# Minibinder mutations against a hydrogenase maturation protease

The target was a hydrogenase maturation protease from an Armatimonadota bacterium.

Target sequence: MNRYPEANMTCPILVIGYGNTLRQDDGFGWWVAERLIEEPVDGVEVIACHQLTPELADPLSRCRIAVFVDARDGEPVGKLDWETVAATPSANASFTHSVGPAELCYIAQAVYGSAPAQAYLLTVKSVHFEHKEKPSPEVEKAVERATAMIRRFALRVAGGESPVSLPLEGDRLLDHHDV

Starting binder: MSKLPKDELFFVIFLQQLVKFLEEEIKELKREGDFETLAAVSRLKRKTIRYLRENYPEEWEEFVRRNQ

Predicted structure:
């Protein structure tokens, strides 16, 4: 059998957590992914990386649901937002050093012939992006909350709930557990 | 000059730029010896070229000519 583990199988949920752990709270997505790697969740495949790269379109083409996890500049520090990834025809995208979630889903569809049926972006807000390898206290707590949020989401999906029928905007998942 | 709709032309250019980026990445990955990533990147490049050749053959031939 010629495969990466599960390379030829569609996974229910692919979580991609990314960010620069050398820049304080910019490491949020990576740390969330690390938590999910350390304590695996059935039906969830996880990739932790420092930045999104175009070849990630391959595993994206083989998952049903994608969850991208990242940090954003802003306040209040530690606030989580869960939003849908729009298929954006990034008409102004000059390919440079990185791609975004929408571009990756576009590459998956156009080049690999398939994209996730649903894609989400879970972000934390912060203004703390100093040259430090430790998150701010607020974002450190947010890593735990985001990890728990993803676990609950995965359990509901495994229980047969349609991703379309779940709280897709941030109101139900984030409102119940957002701080 | 391409006769494609403006937004479709931008996507073709995006994919052409992706091919150029992947060519440079392949060189770097070979130097680093990261062969699993190299395999994934090479596969993406091959599929991207195939998509461009199959769906935008005139634009692909012009791109190749300009970048020889």
């Amino acid at each position: 059998m010629n495969r990466y583990p599960e390379a030829n199988m569609t996974c229910p949920i692919l979580v991609i957590g990314y960010g620069n752990t050398l820049r304080q709270d910019d490491g949020f997505g990576w740390w969330v992914a690390e938590r999910l790697i350390e304590e695996p969740v059935d039906g969830v495949e996880v990739i932790a990386c420092h930045q999104l790269t175009p070849e990630l379109a391959d595993p994206l083409s083989r998952c049903r649901i994608a969850v991208f996890v990242d940090a954003r500049d802003g306040e209040p520090v530690g606030k989580l937002d869960w939003e849908t990834v729009a298929a954006t025809p990034s008409a102004n995208a000059s390919f440079t050093h990185s791609v975004g979630p929408a571009e990756l889903c576009y590459i998956a569809q156009a080049v690999y012939g398939s994209a996730p049926a649903q894609a989400y972006l879970l972000t934390v807000k912060s203004v703390h992006f100093e040259h430090k390898e430790k998150p701010s206290p607020e974002v450190e707590k947010a890593v735990e909350r985001a990890t728990a949020m993803i676990r609950r989401f995965a359990l509901r999906v495994a229980g047969g709930e349609s991703p379309v029928s779940l709280p897709l905007e941030g109101d139900r998942l984030l409102d119940h557990h957002d701080v | 000059m391409s006769k494609l709709p403006k937004d479709e032309l931008f996507f073709v250019i995006f994919l052409q730029q992706l091919v150029k980026f992947l060519e440079e990445e392949i060189k770097e990955l070979k130097r680093e010896g990261d062969f699993e990533t190299l395999a994934a990147v090479s596969r993406l490049k091959r599929k991207t070229i195939r998509y461009l050749r199959e769906n935008y053959p005139e634009e692909w031939e012009e791109f190749v000519r300009r970048n020889q």

All structures and changes in binding were computed predictions, with nothing measured in the lab.

## L18->Q and K47->L

The first design, L18->Q with K47->L, had weaker predicted binding than the starting binder, which remained the reference. In helix 1, L18 had rested against the target's P54, F95 and I107, but glutamine kept only P54. In helix 2, either residue at 47 met the target's Y112. A polar amide probably suited the hydrophobic patch poorly.

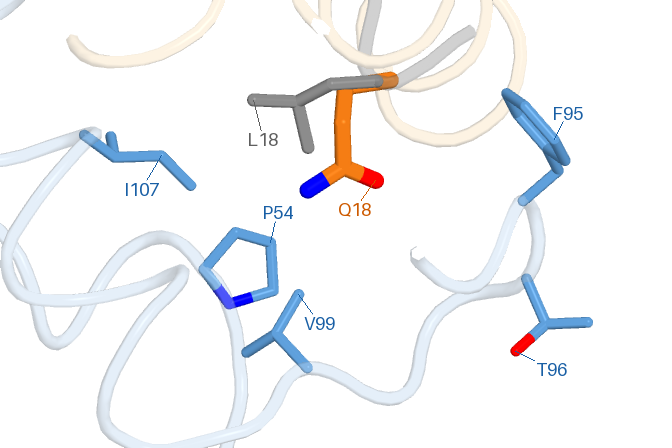
L18->Q near the target's P54, F95 and I107, with the old side chain gray, the new one orange and target residues blue. Dashes in these pictures mark polar contacts in a single prediction; the description keeps to bonds found in a majority of the models.

## F21->W and E36->L

Predicted binding was much weaker with F21->W and E36->L, and no reliable placement emerged. F21 had lain against the target's P54 and F95, and E36, in helix 2, against its Y4. Tryptophan may have been too bulky, but the mutations were not separated.

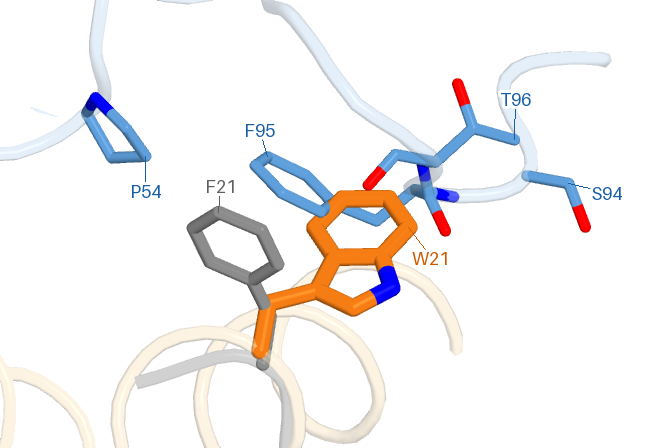
F21->W laid onto the earlier pose, beside the target's P54, F95 and T96.

## L18->S

L18->S alone made predicted binding much weaker and left the binder's position uncertain. Small, polar serine presumably could not cover the target's P54, F95 and I107 as leucine had.

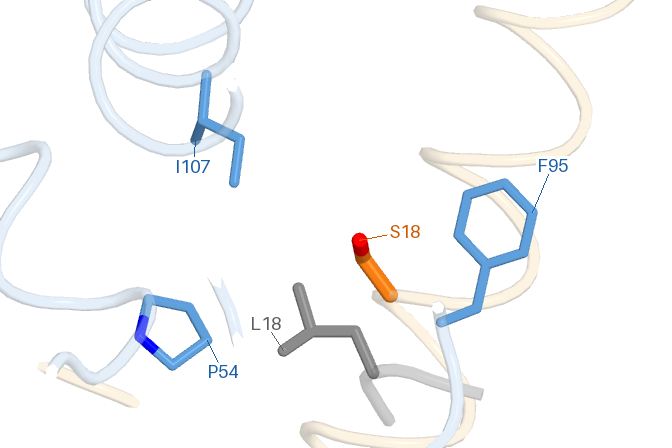
L18->S with the target's P54, F95 and I107.

## F11->T and A39->V

Combining F11->T with A39->V gave much weaker predicted binding and no dependable model of the complex. F11, in helix 1, had touched the target's P89 and Y106, while A39, in helix 2, had no steady partner. Both new residues were beta-branched, which might have destabilized the helices.

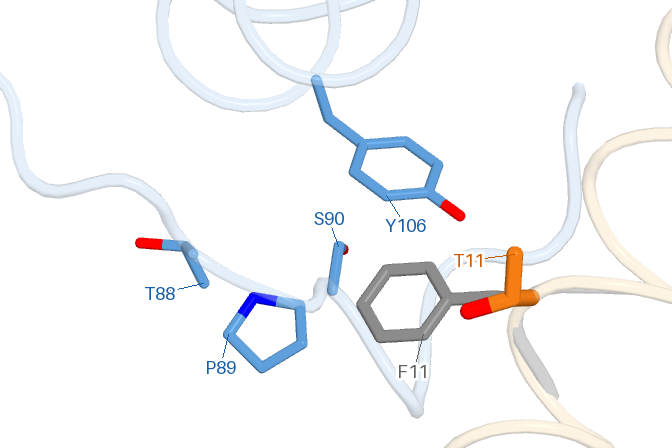
F11->T laid onto the earlier pose, near the target's P89 and Y106.

## A40->K and K47->L

With A40->K and K47->L, predicted binding was stronger, and this design became the reference. The helix 2 positions kept their target partners, E55 for 40 and Y112 for 47. Lysine may have complemented the acidic E55, though no salt bridge appeared, and leucine offered the tyrosine ring a nonpolar neighbor. Neither could be credited alone.

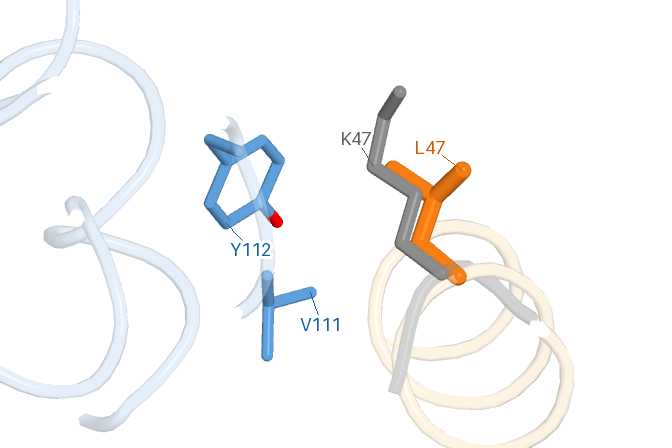
K47->L beside the target's V111 and Y112.

## L18->M and Y51->K

L18->M with Y51->K led to weaker predicted binding. Methionine held the target's F95 and I107 but lost P54. In helix 2, Y51 had leaned on the target's A110, whereas lysine only grazed A110 and V111. Either loss of nonpolar packing could have mattered, even though the binder's L44 gained contact with V111.

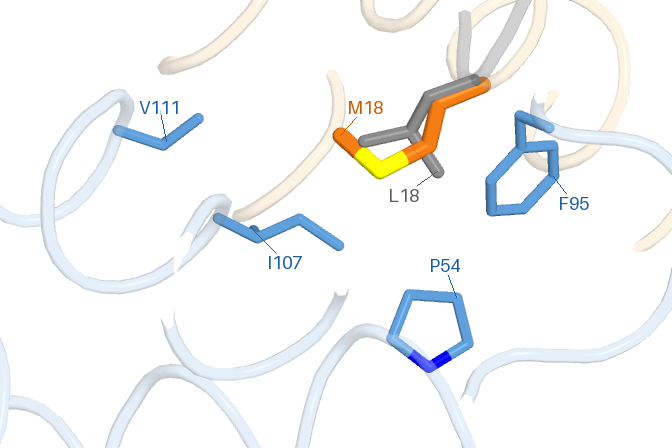
L18->M among the target's P54, F95, I107 and V111.

## E32->L and L44->Q

The design carrying E32->L and L44->Q had much weaker predicted binding. Position 32 made no steady target contact in either form. L44, in helix 2, had nestled against the target's P54, E55 and Y112. Glutamine lost E55 but hydrogen-bonded to Y112 and the P54 backbone, bonds that probably did not repay the cost of burying an amide.

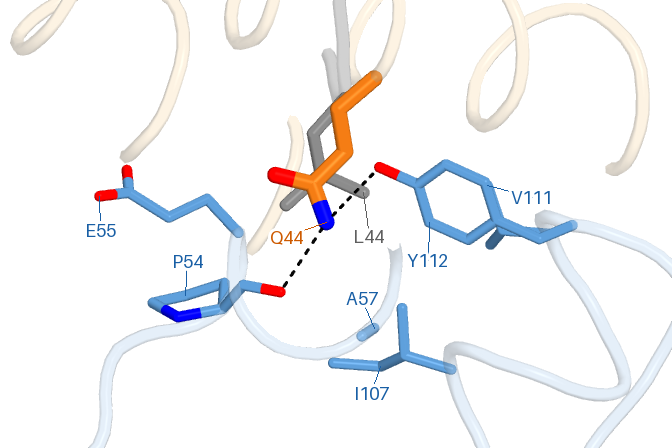
L44->Q with the target's P54, E55 and Y112.

## L44->A and Y51->F

After L44->A and Y51->F, predicted binding was much weaker, and the binder could not be placed reliably. Alanine removed most of the side chain that had met the target's P54, E55 and Y112, while phenylalanine dropped only a hydroxyl near its A110. The truncation seemed the likelier cause.

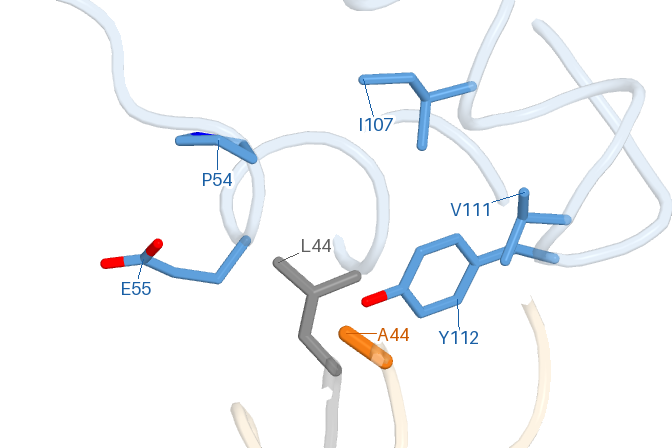
L44->A near the target's P54, E55 and Y112.

## F10->I and T37->R

F10->I and T37->R produced stronger predicted binding, and both were carried into the new reference. In helix 1, isoleucine preserved the contact with the target's A91. In helix 2, T37 had scarcely reached the target's E55, but arginine formed a salt bridge with it, a plausible though unisolated source of the gain. The binder's F14 also picked up the target's A93, while its Q17 lost a hydrogen bond to the F95 backbone.

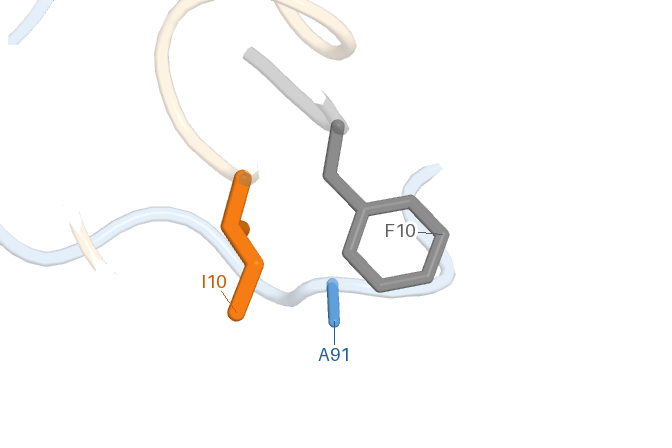
F10->I beside the target's A91.

## F11->R and L15->R

Predicted binding became much weaker with F11->R and L15->R in helix 1. Of the target's T88, P89 and Y106, position 11 retained only Y106, and position 15 traded packing on that tyrosine for a hydrogen bond. The binder's T48 and Y51 also lost the target's V111 and A110, suggesting that the long, charged side chains had shifted the interface.

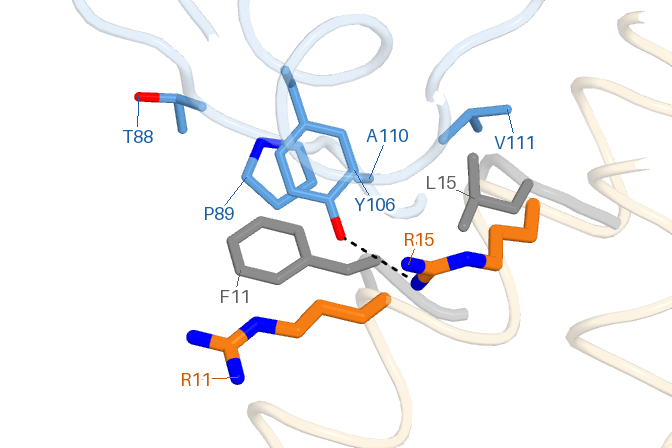
F11->R and L15->R near the target's T88, P89 and Y106.

## L22->I and Y51->L

L22->I with Y51->L left predicted binding about the same, so the reference was kept. Position 22, in helix 1, only brushed the target's P54 either way, and L51 made less contact with its A110 than tyrosine had. Other contacts were both gained and lost, and the ring at 51 appeared dispensable here.

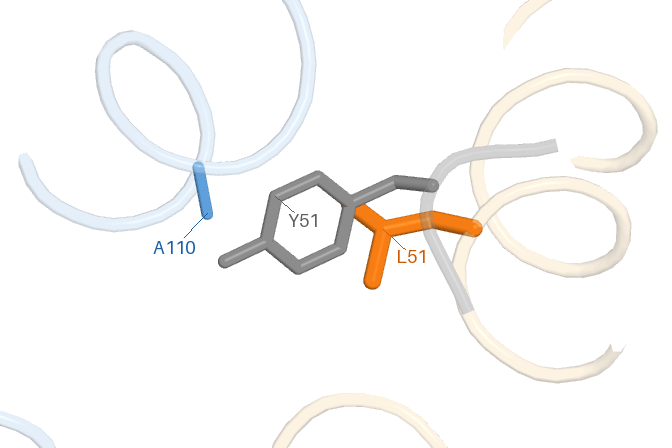
Y51->L beside the target's A110.

## R37->E and K40->N

R37->E together with K40->N gave much weaker predicted binding. Glutamate replaced the salt bridge to the target's E55 with a nearby like charge. Asparagine lost E55 and only skimmed the target's Y4. Repulsion and the loss of positive charge were the likely reasons.

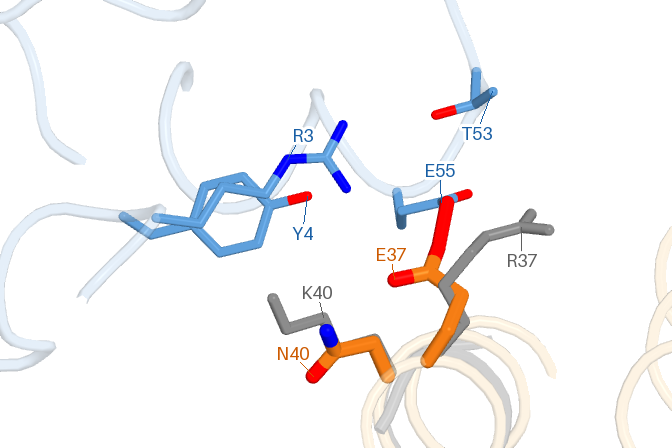
R37->E and K40->N near the target's Y4, T53 and E55.

## K40->W and Y51->L

For K40->W with Y51->L, predicted binding was much weaker. Tryptophan reached the target's Y4 and D58 as well as E55, while L51 touched its A110 and V111 only lightly, and the binder's L15 and T48 lost their packing. Since Y51->L had been tolerated alongside L22->I, suspicion fell on the bulky, neutral ring among acidic residues.

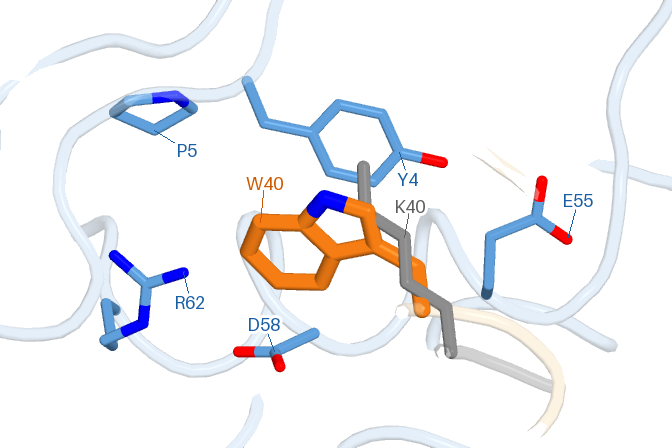
K40->W with the target's Y4, E55 and D58.

## Q17->K

Q17->K made no appreciable difference to predicted binding and was not kept. Both side chains lay against the target's F95 from helix 1, probably through their aliphatic stems.

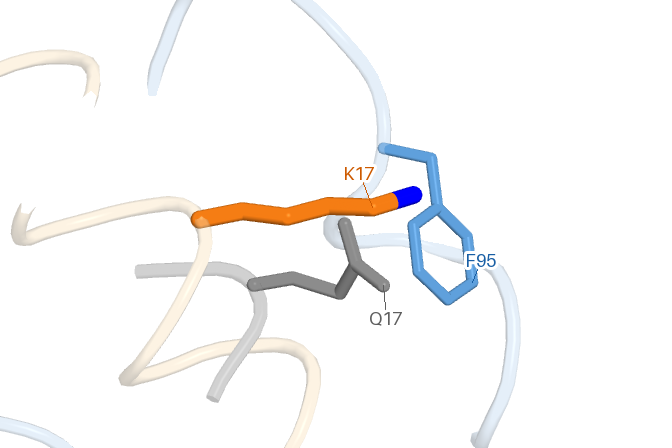
Q17->K beside the target's F95.

## F21->H and R46->D

With F21->H and R46->D, predicted binding was essentially unchanged, and the reference stayed. Histidine gave up firm packing on the target's P54 and F95 for glancing contact with P54, T96 and H97. Position 46, in helix 2, had no steady partner before or after. The contacts did not explain why the lost packing cost so little.

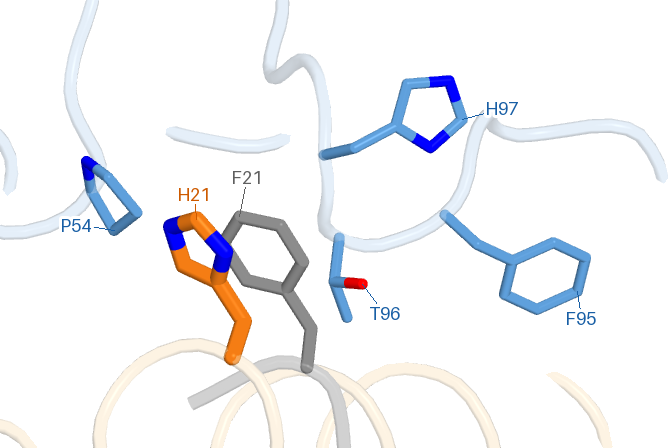
F21->H near the target's P54, F95, T96 and H97.

## L44->A

On its own, L44->A resulted in weaker predicted binding. Leucine had bridged the target's P54, E55 and Y112, whereas alanine just grazed V111 and Y112, probably leaving a gap. The drop was smaller than with Y51->F present, although the reference had changed since then.

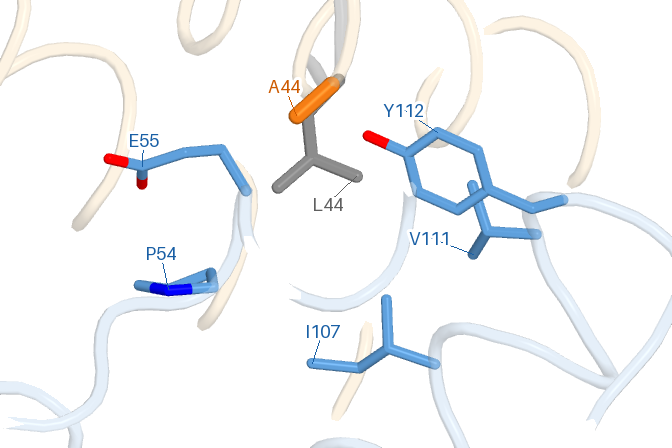
L44->A with the target's P54, E55, V111 and Y112.

## F11->A

F11->A gave stronger predicted binding and became the reference. Phenylalanine had pressed against the target's T88, P89 and Y106, while alanine only brushed the latter two, so the contacts did not explain the gain. A small, helix-favoring residue may have fitted more easily than phenylalanine, threonine or arginine, though the last two were only tried alongside other mutations.

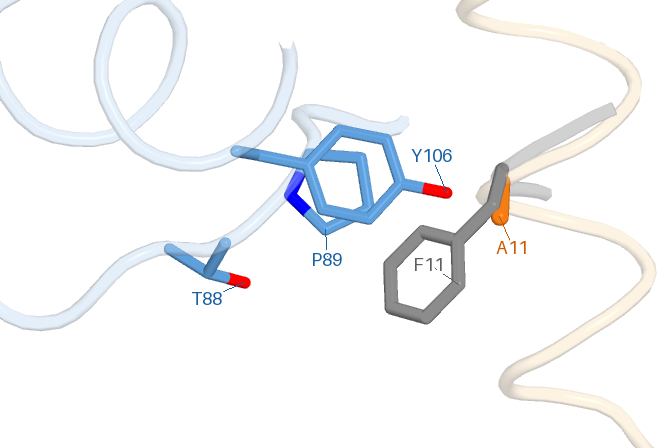
F11->A near the target's T88, P89 and Y106.

## Q17->I and R43->T

Q17->I with R43->T left predicted binding roughly level, and neither was adopted. Isoleucine maintained contact with the target's F95. In helix 2, threonine lost the salt bridge from R43 to the target's D58, while the binder's A11 settled closer to the target's Y106. The bridge was either dispensable or offset by the other changes.

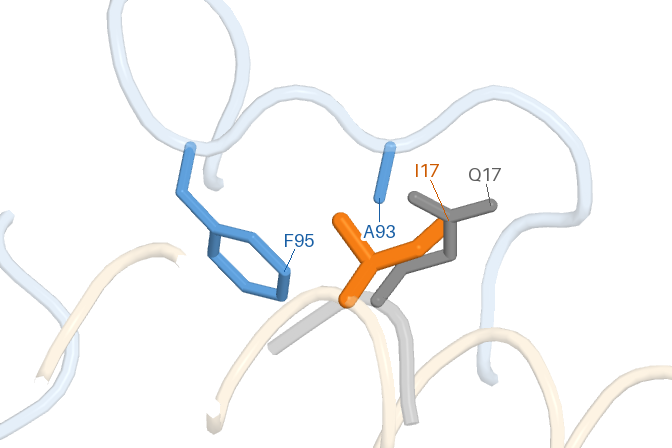
Q17->I beside the target's A93 and F95.

## What the predictions favored

The best design carried F10->I, F11->A, T37->R, A40->K and K47->L. Its interface was modelled with confidence, and its predicted binding was much stronger than at the start.

Final binder: MSKLPKDELIAVIFLQQLVKFLEEEIKELKREGDFERLAKVSRLKRLTIRYLRENYPEEWEEFVRRNQ

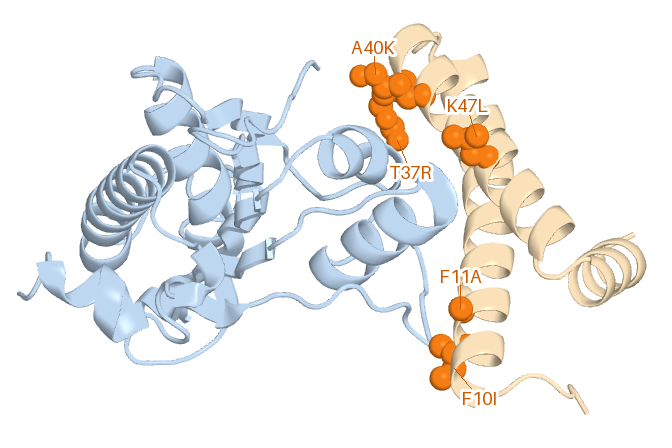
The final complex, with the target pale blue, the binder pale orange and side chains that differ from the start as orange spheres.

The predictions favored a hydrophobic core, with the binder's L18 against the target's P54, F95 and I107, and its L44 against P54, E55 and Y112. The binder's F14, never mutated, packed broadly across the target's 89–95 loop and its E103, Y106 and I107. Around this core, the best design placed nonpolar I10 by the target's A91, L15 by Y106 and L47 by Y112, and small alanine was preferred to phenylalanine at 11.

Next to the target's E55, the predictions favored long, positive side chains, as in the binder's R37 and K40. Binder position 17 accepted varied residues, and H21, T43 and L51 were each tolerated in a paired design.

The changes to avoid, according to the predictions, were small or polar residues at binder positions 18 and 44, negative charge or a bulky ring facing the target's E55, and paired arginines near its Y106. New hydrogen bonds did not rescue predicted binding in the designs that gave up hydrophobic side chains for them.